Variants of an antibody Fv designed against dihydrolipoamide acyltransferase

Target, a dihydrolipoamide acyltransferase sequence from Pseudomonadota, possibly a single domain: MTQLLEIRLPSMPECWESCGACGDEEVLVAEILISPGDQVQFDDPLITLETDKTTLDIPSPYSGVVVDLHIAVGDPIGEGDLILRLRRG

Starting Fv: VH: EVQLVQSGAEVKKPGASVKVSCKASGYEFTPDTIHWVRQAPGQGLEWIGGIFIYFGKAKYRQKFQGRVTMTADTSTSTVYMELSSLRSEDTAVYYCARDPLGWVLPIDQPVEDVWGQGTLVTVSS VL: DVQVTQSPSSLSASVGDRVTITCRSSQSFQSKSGIYFLSWYLHKPGKAPQLLIYEASRRASGVPDRFSGSGSGTDFTLTISSLQPEDFATYYCMQKRSGSYTFGQGTKVEIK

This is the structural model for those sequences.
């Protein structure tokens, strides 16, 4: 049975300090690289984030089919926020 | 079944190092985060640090910075915690645990809690 | 640094009692969607800690209904609605922030 998963923004090493790579302002969704219905593999990039210092790619932690998106370009996003749902497989 | 199995008890002298292993099975290892927590006799739970396997990075409690190293071997699905310059105060049971609130949460079932069985490290002169 | 303080440090109770333990964090932390990364653990000597509550109020897999969590901001509560013999243990709250865990000092629940 294929498992339905929430993919949430992980704790990023670049953001561990309050003034680290993620800065002291909002981290924004810069790009969404996949669409509902897409098959992704482990390690495929899903979205790109923009911080006040750099751009960060967020990869898929599992292979599966994208069910839906819970973010849009320009959205502020932080650790634990829902990015998308994935049906594992 | 999802499991974390730790290496056996260790007896060490002050000034030595100890390396405890934690082998994962029954789930995808690489997207995981493994934390290390200890309890000394008569004390509460104390977080030592965590290793974020996908990113290849570890974060340590400041108290242990400089004395602890956490590593992962994805080919054997094993994480290691090495604590150096041991003191009698480091006598404790050391646990590894999965981060139940990580990158991925199952929608249609409750979060699973997975801990290793604990490793007693005794530091005595 | 985040400090997490539990109250009380210990208590004595009888089977069937309602038990309430509080947890106060020195700094509030939640996701942008409003999730508090505050967990409650049960720990018995000789056994690994056991997750009871995550995200302040959600029960982990296999945790009985008598355990519930509540709270927001900096103040959180674990409630055991009817204490059972297997519930005497030490309870810890834990706040997760930026990849770090901070445990409270623990609350020992003893059977009278």
């Amino acid at each position: 049975m294929t498992q339905l998963l929430e993919i949430r923004l992980p704790s990023m090493p670049e953001c561990w300090e309050s003034c680290g790579a993620c800065g002291d302002e909002e981290v924004l969704v810069a790009e969404i690289l996949i669409s509902p219905g897409d098959q992704v593999q482990f390690d495929d990039p899903l979205i790109t984030l923009e911080t006040d210092k750099t751009t960060l790619d967020i990869p898929s932690p599992y292979s599966g089919v994208v069910v839906d998106l819970h973010i849009a370009v320009g959205d502020p996003i932080g650790e634990g926020d829902l990015i998308l749902r994935l049906r594992r497989g | 079944e999802v499991q974390l199995v730790q290496s056996g008890a260790e007896v060490k002298k002050p000034g030595a190092s100890v390396k405890v292993s934690c082998k994962a099975s029954g789930y995808e290892f690489t997207p995981d985060t493994i934390h290390w927590v200890r309890q000394a006799p008569g004390q509460g739970l104390e977080w030592i640090g965590g290793i974020f396997i996908y990113f290849g990075k570890a974060k340590y409690r400041q108290k242990f910075q400089g004395r602890v190293t956490m590593t992962a071997d994805t080919s054997t699905s094993t994480v290691y915690m090495e604590l150096s310059s041991l003191r009698s105060e480091d006598t404790a049971v050391y646990y590894c645990a999965r981060d139940p609130l990580g990158w991925v949460l199952p929608i249609d079932q409750p979060v699973e809690d997975v801990w290793g069985q604990g490793t007693l490290v005794t530091v005595s002169s | 640094d985040v400090q997490v303080t539990q109250s009380p440090s210990s208590l004595s109770a009888s089977v069937g009692d309602r038990v309430t333990i509080t947890c106060r964090s020195s700094q509030s932390f939640q996701s942008k969607s409003g999730i508090y990364f505050l967990s409650w653990y049960l720990h018995k000597p000789g056994k690994a800690p056991q997750l009871l509550i995550y995200e302040a109020s959600r029960r982990a897999s296999g945790v009985p209904d008598r355990f519930s969590g509540s709270g927001s901001g900096t103040d959180f509560t674990l409630t055991i609605s009817s204490l059972q013999p297997e519930d005497f243990a030490t309870y810890y709250c834990m706040q997760k922030r930026s990849g770090s865990y901070t445990f409270g000092q623990g609350t020992k629940v003893e059977i009278k």

Residues are numbered sequentially along each chain, not by an antibody scheme. Binder residues carry the prefix VH or VL, and those without a prefix belong to the target. All structures and binding effects were model predictions, and experiments might show something different.

In the starting complex, CDR-H3 ran alongside a target strand, with VH W103, VH L105 and VH I107 forming backbone hydrogen bonds to R8, E6 and L4, respectively. VH V104 lay against L5, I7, P61 and Y62. CDR-H2 covered P10 through P13, W16, F42, D43 and P59, while CDR-H1 reached F42, P61, Y62 and R88. The light chain met R8, S11 and the loop from P76 to D81. This design served as the first lead.

Trial 1 tested VH A58G + VL I35Y, under which predicted affinity did not move appreciably. VH residue 58, in CDR-H2, only grazed W16 as either alanine or glycine. In CDR-L1, the tyrosine rested against R8, which the isoleucine had scarcely reached, but VL K32 lost touch with P76. The exchange brought no evident net benefit, and neither replacement was kept.

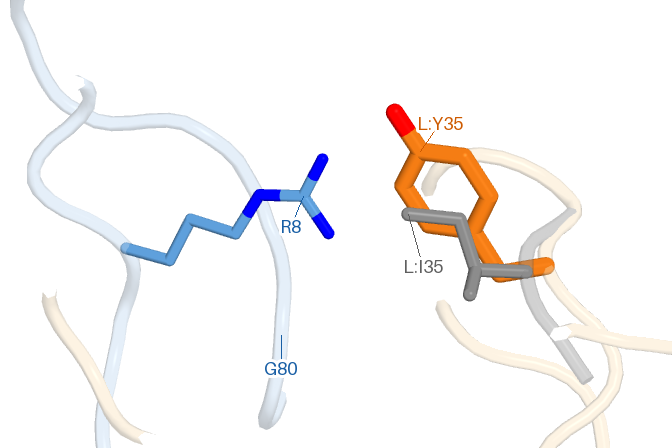
VL I35Y beside target R8 and G80, with the old side chain in gray, the new one in orange and target residues in blue. Dashes in these pictures mark polar contacts in a single prediction; the text goes by what most predictions agree on, which may be fewer bonds.

In trial 2, the computed affinity of VH P31E + VL K32Q declined relative to the current lead. The CDR-H1 proline had touched P61 and Y62, whereas glutamate retained only Y62. In CDR-L1, glutamine stayed against P76 and I77 but lost the contact and backbone hydrogen bond with D81. VL F37 also left G80, although VH F52 gained P10. Looser contact in either loop could have caused the decline, and the pair was dropped.

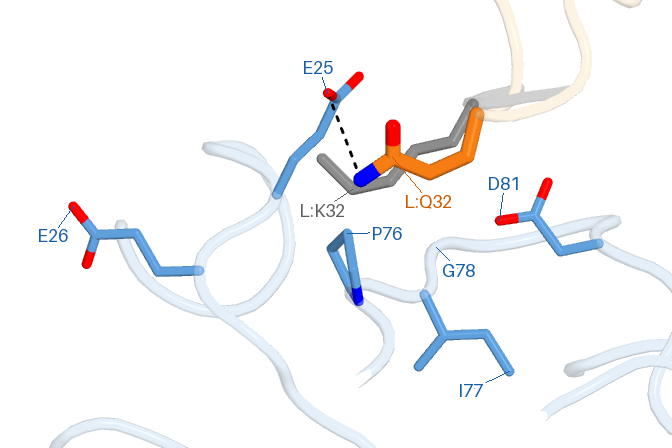
VL K32Q with target E25, E26, P76, I77, G78 and D81.

Trial 3 introduced VL I35R, which was predicted to bind about as tightly as the current lead. A marginal contact between isoleucine and R8 gave way to two positive charges in close proximity. Any repulsion apparently cost little, perhaps because long, flexible side chains can turn their charges toward solvent. The lead was unchanged.

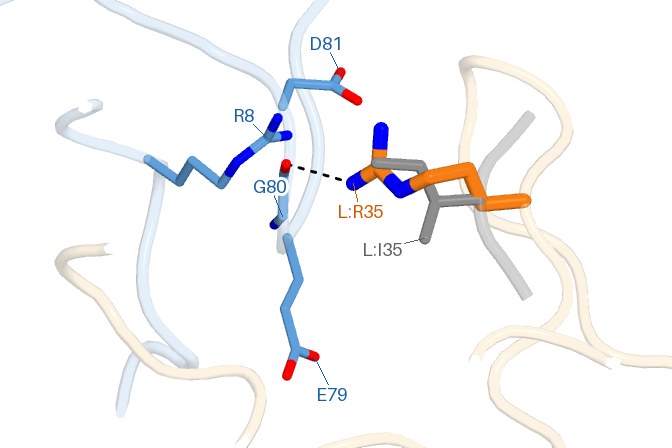
VL I35R with target R8, E79, G80 and D81.

In trial 4, VH F55L + VL G99R seemed from the model to bind far less strongly than the current lead. In CDR-H2, VH F55 had covered P10, M12 and P13, and in CDR-L3 the backbone of VL G99 had hydrogen-bonded to S11. The variant could not be placed reliably on the target, so its contacts were unknown. Loss of the aromatic ring and crowding by arginine were both plausible causes, and the pair was rejected.

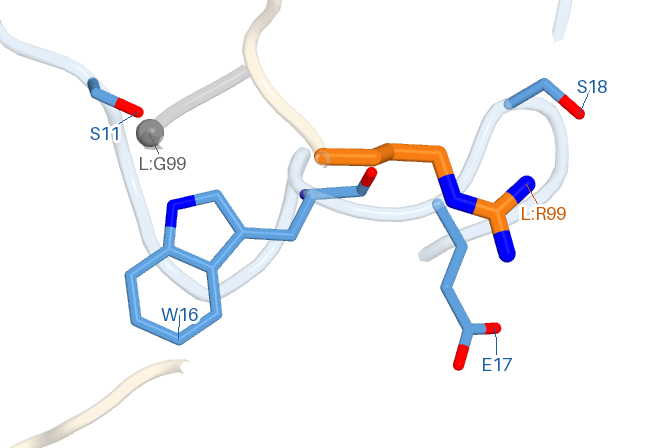
VL G99R, laid onto the earlier design's pose, with target S11, W16, E17 and S18.

After VL K32H in trial 5, the binder showed parity in predicted affinity with the current lead. Histidine preserved the contacts with I77 and D81, including the backbone hydrogen bond, and added hydrogen bonds to D81 and the G78 backbone, but it gave up P76. Polar groups must shed water to pair with each other, which may explain why the new bonds yielded no gain. The replacement was not retained.

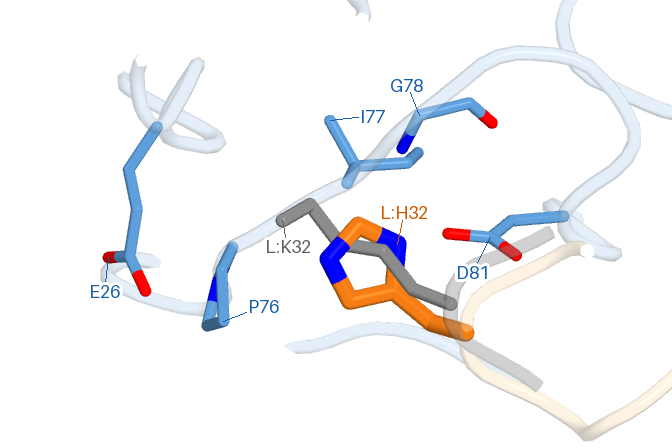
VL K32H with target E26, P76, I77, G78 and D81.

Under VH W103E + VH I107Y in trial 6, modelled affinity moved downward. Both CDR-H3 positions maintained their backbone pairing with the strand. Glutamate still touched P10 but lacked the tryptophan's contacts with P59 and P61, while tyrosine lost L5 and gained a hydrogen bond to R85. Nearby, VH P31 shifted from Y62 to F42, and VH Y54 lost F42. A carboxylate is a poor substitute for an indole against proline rings, making it a likely contributor, though the two effects were not separated. Neither replacement was kept.

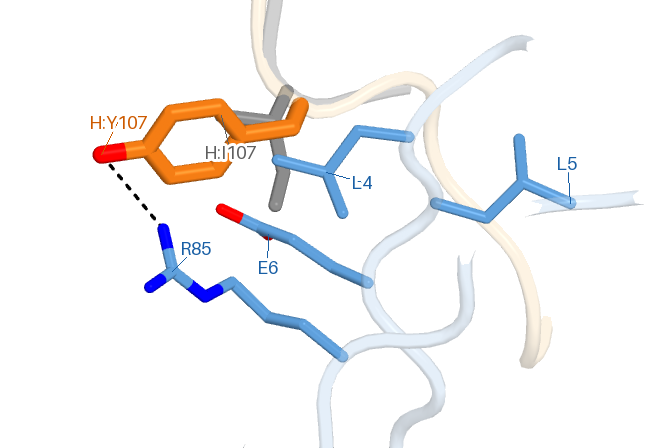
VH I107Y with target L4, L5, E6 and R85.

Trial 7 combined VH Y54G + VL G99E, and affinity in silico fell far below that of the current lead. Glycine made no lasting contact where the CDR-H2 tyrosine had lain against F42, D43 and P59 and hydrogen-bonded to D43. VL E99 touched S11 without the former backbone hydrogen bond. VH F55 gained P59 and VH W103 gained I7, but VH K57 lost P13, and CDR-L1 lost P76 and G80. Either the missing ring or a side chain imposed on the CDR-L3 glycine could have been responsible, and the starting design remained the lead.

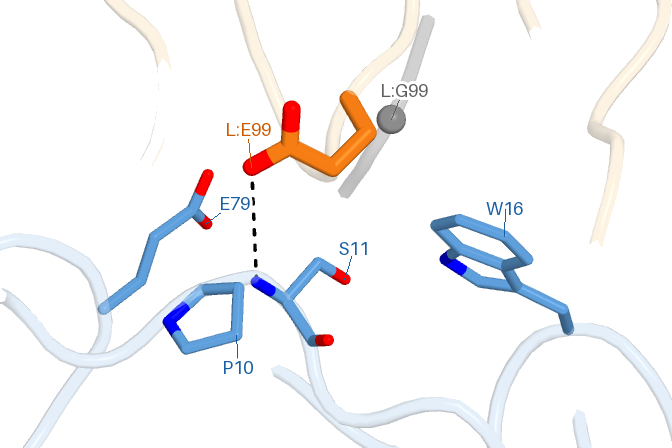
VL G99E with target P10, S11, W16 and E79.

In trial 8, VL K32Y appeared in the prediction to bind more strongly than the current lead. Tyrosine retained the lysine's contacts with P76, I77 and D81 and the backbone hydrogen bond to D81, and it extended onto G78. The neighboring VL S31 also formed a hydrogen bond to D81. The broad ring probably covered this loop more fully than lysine, glutamine or histidine had. This variant became the current lead.

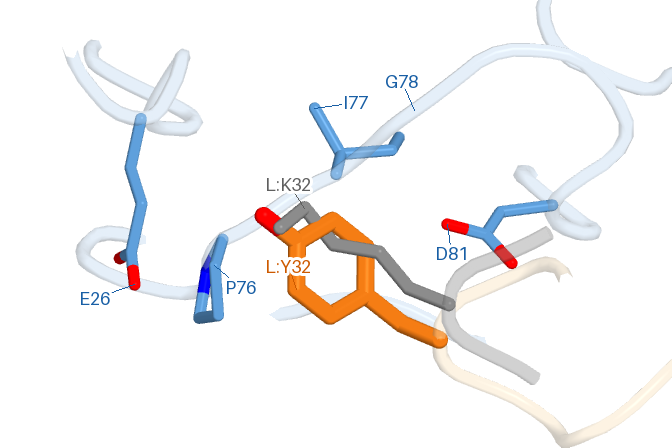
VL K32Y with target E26, P76, I77, G78 and D81.

Trial 9 added VH I107V + VL F37M, and the variant was predicted to bind more tightly than the current lead. Valine, a good strand former, held the backbone pairing with L4 and the contacts with L4, L5 and E6, but no longer reached R85. Methionine made no persistent contact where the CDR-L1 phenylalanine had met G80. Elsewhere, VL S33 gained a hydrogen bond to D81 and VL K96 a salt bridge to E79, while VL Y32 ceased to rest against D81. Since both replaced positions lost contacts, the benefit may have come from adjustments around them. Both replacements were carried forward.

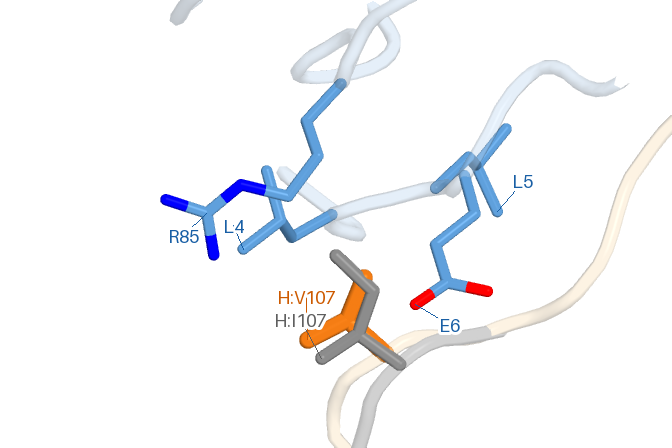
VH I107V with target L4, L5, E6 and R85.

After VH E28V + VH W103Q in trial 10, the binder showed a large loss in computed affinity. In CDR-H1, valine still touched Y62 but could not reproduce the glutamate's salt bridge to R88. Glutamine preserved the backbone bond to R8 and the contacts with P10 and P61, but lost P59. The broken charge pair and the smaller nonpolar surface may both have mattered, and the lead stood.

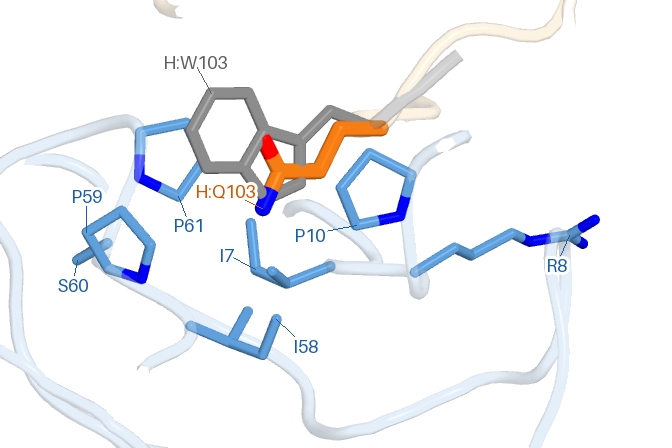
VH W103Q with target I7, R8, P10 and I58 through P61.

Under VH W103L + VH D108G in trial 11, predicted affinity dropped steeply. Leucine retained the R8 backbone bond and P10 but reached neither P59 nor P61, and glycine removed the aspartate's glancing contact with L4. VH F52 lost S11, VH Y54 no longer rested against D43, and the VL K96 salt bridge disappeared, although VL S98 gained a backbone hydrogen bond to S11. Hydrophobicity alone seemed insufficient at VH position 103, but glycine might also have loosened CDR-H3. The pair was discarded.

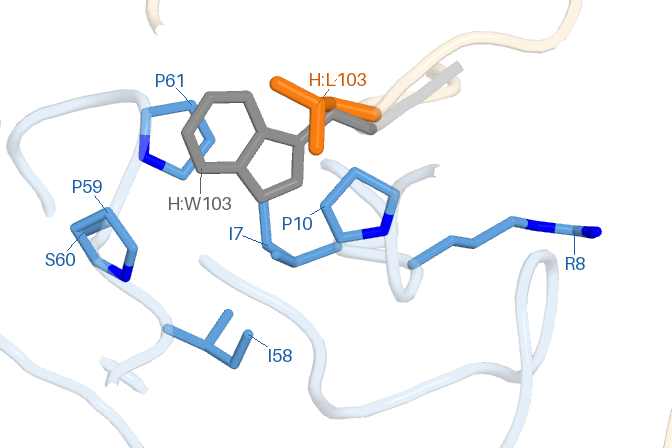
VH W103L with target I7, R8, P10 and I58 through P61.

In trial 12, the computed affinity of VH F55Y + VH L101N improved over the current lead. Tyrosine remained against M12 and P13 but released P10, while VH F52 moved from S11 onto P10 and P13. The VL K96 salt bridge to E79 was lost. VH residue 101, in CDR-H3, had no stable target contact before or after. The CDR-H2 rings may have fitted the prolines better, or asparagine may have acted through loop conformation; the contacts did not settle which. Both replacements entered the lead.

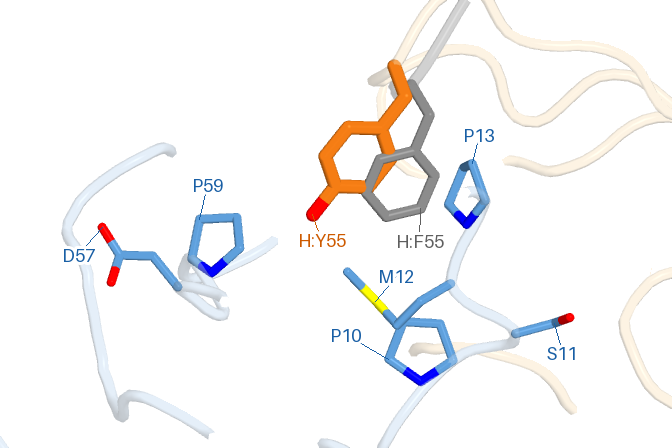
VH F55Y with target P10 through P13, D57 and P59.

Trial 13 examined VH F52N + VL E55W, which was expected from the model to bind far less tightly than the current lead. Asparagine merely brushed P10 and S11, where phenylalanine had sat against P10 and P13. In CDR-L2, tryptophan lay against R8 but removed the glutamate's salt bridge to it. Side-chain packing was also lost between VH Y54 and D43, VH K57 and W16, and VH L105 and R8. New contacts from VL M37 and VL K96 to E79 did not compensate. Uncovering the prolines and depriving R8 of its charge partner were both likely costs, and the pair was not kept.

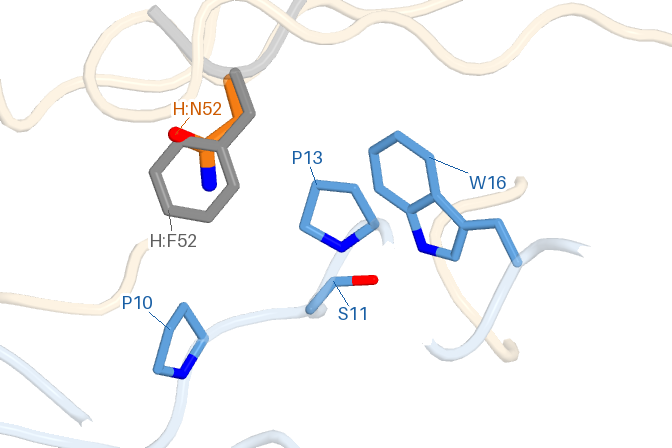
VH F52N with target P10, S11, P13 and W16.

In trial 14, VH V107Y + VL R58D seemed in the model to bind about as strongly as the current lead. Tyrosine kept the L4 backbone pairing and exchanged L5 for a contact and hydrogen bond with R85. Aspartate removed a CDR-L2 positive charge from beside R8 without forming a stable contact, and VH E28 lost Y62. These effects were either small or offsetting, and the lead was unchanged. The tolerance of tyrosine here suggested that VH W103E had been the costlier part of trial 6.

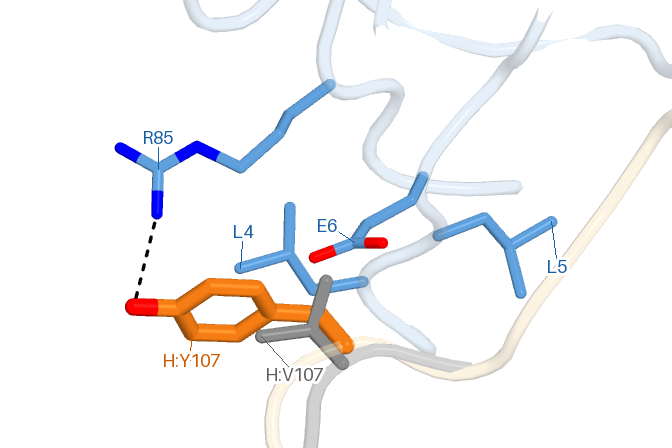
VH V107Y with target L4, L5, E6 and R85.

After VL R58N in trial 15, predicted affinity was level with the current lead. Asparagine ended the close approach of like charges at R8 and made no lasting target contact. That repulsion was probably minor, perhaps because VL E55 already paired with R8. The replacement was not adopted.

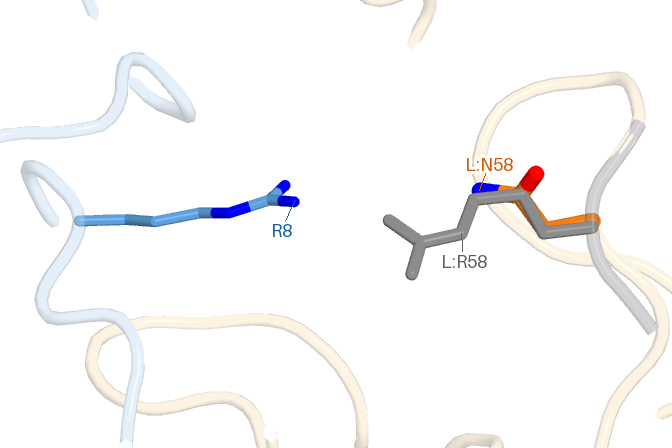
VL R58N with target R8.

The best design overall was the trial 12 variant, carrying VH F55Y + VH L101N + VH I107V + VL K32Y + VL F37M. Its predicted binding was far better than that of the starting design, and its interface was modelled with confidence.

Final Fv: VH: EVQLVQSGAEVKKPGASVKVSCKASGYEFTPDTIHWVRQAPGQGLEWIGGIFIYYGKAKYRQKFQGRVTMTADTSTSTVYMELSSLRSEDTAVYYCARDPNGWVLPVDQPVEDVWGQGTLVTVSS VL: DVQVTQSPSSLSASVGDRVTITCRSSQSFQSYSGIYMLSWYLHKPGKAPQLLIYEASRRASGVPDRFSGSGSGTDFTLTISSLQPEDFATYYCMQKRSGSYTFGQGTKVEIK

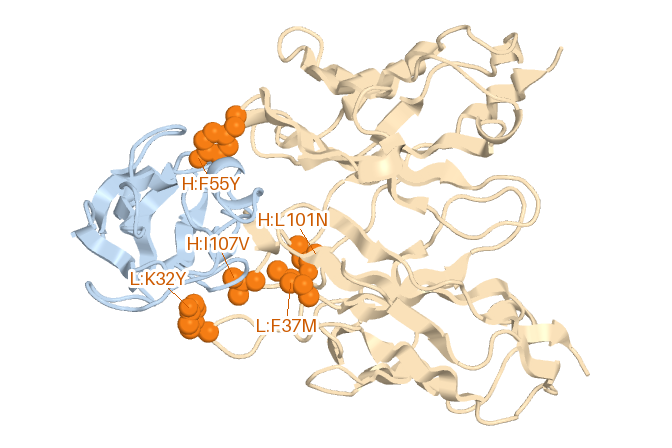
The whole final complex, with the target in pale blue, the binder in pale orange and side chains that differ from the start as orange spheres.

Taken together, the predictions favored a CDR-H3 paired by its backbone with L4, E6 and R8, with nonpolar VH V104 and VH L105 along the strand and a tryptophan at VH position 103 spanning P10, P59 and P61. VH position 107 was more permissive, with valine in the best design. Aromatic rings at VH positions 52, 54 and 55 suited the proline-rich surface, and tyrosine at VL position 32, against P76 through G78, was the only gain traced to a single replacement. The favored design also kept VH E28 and VL E55 opposite R88 and R8, CDR-L1 hydrogen bonds to D81, and glycine at VL position 99 beside S11.

The predictions disfavored variants that removed those VH rings, broke the salt bridges to R88 or R8, or put a long charged residue at VL position 99, although each of these lessons came from paired replacements. They offered little reward for the changes tried at VL positions 35 and 58, or for extra hydrogen bonds obtained at the expense of nonpolar contact.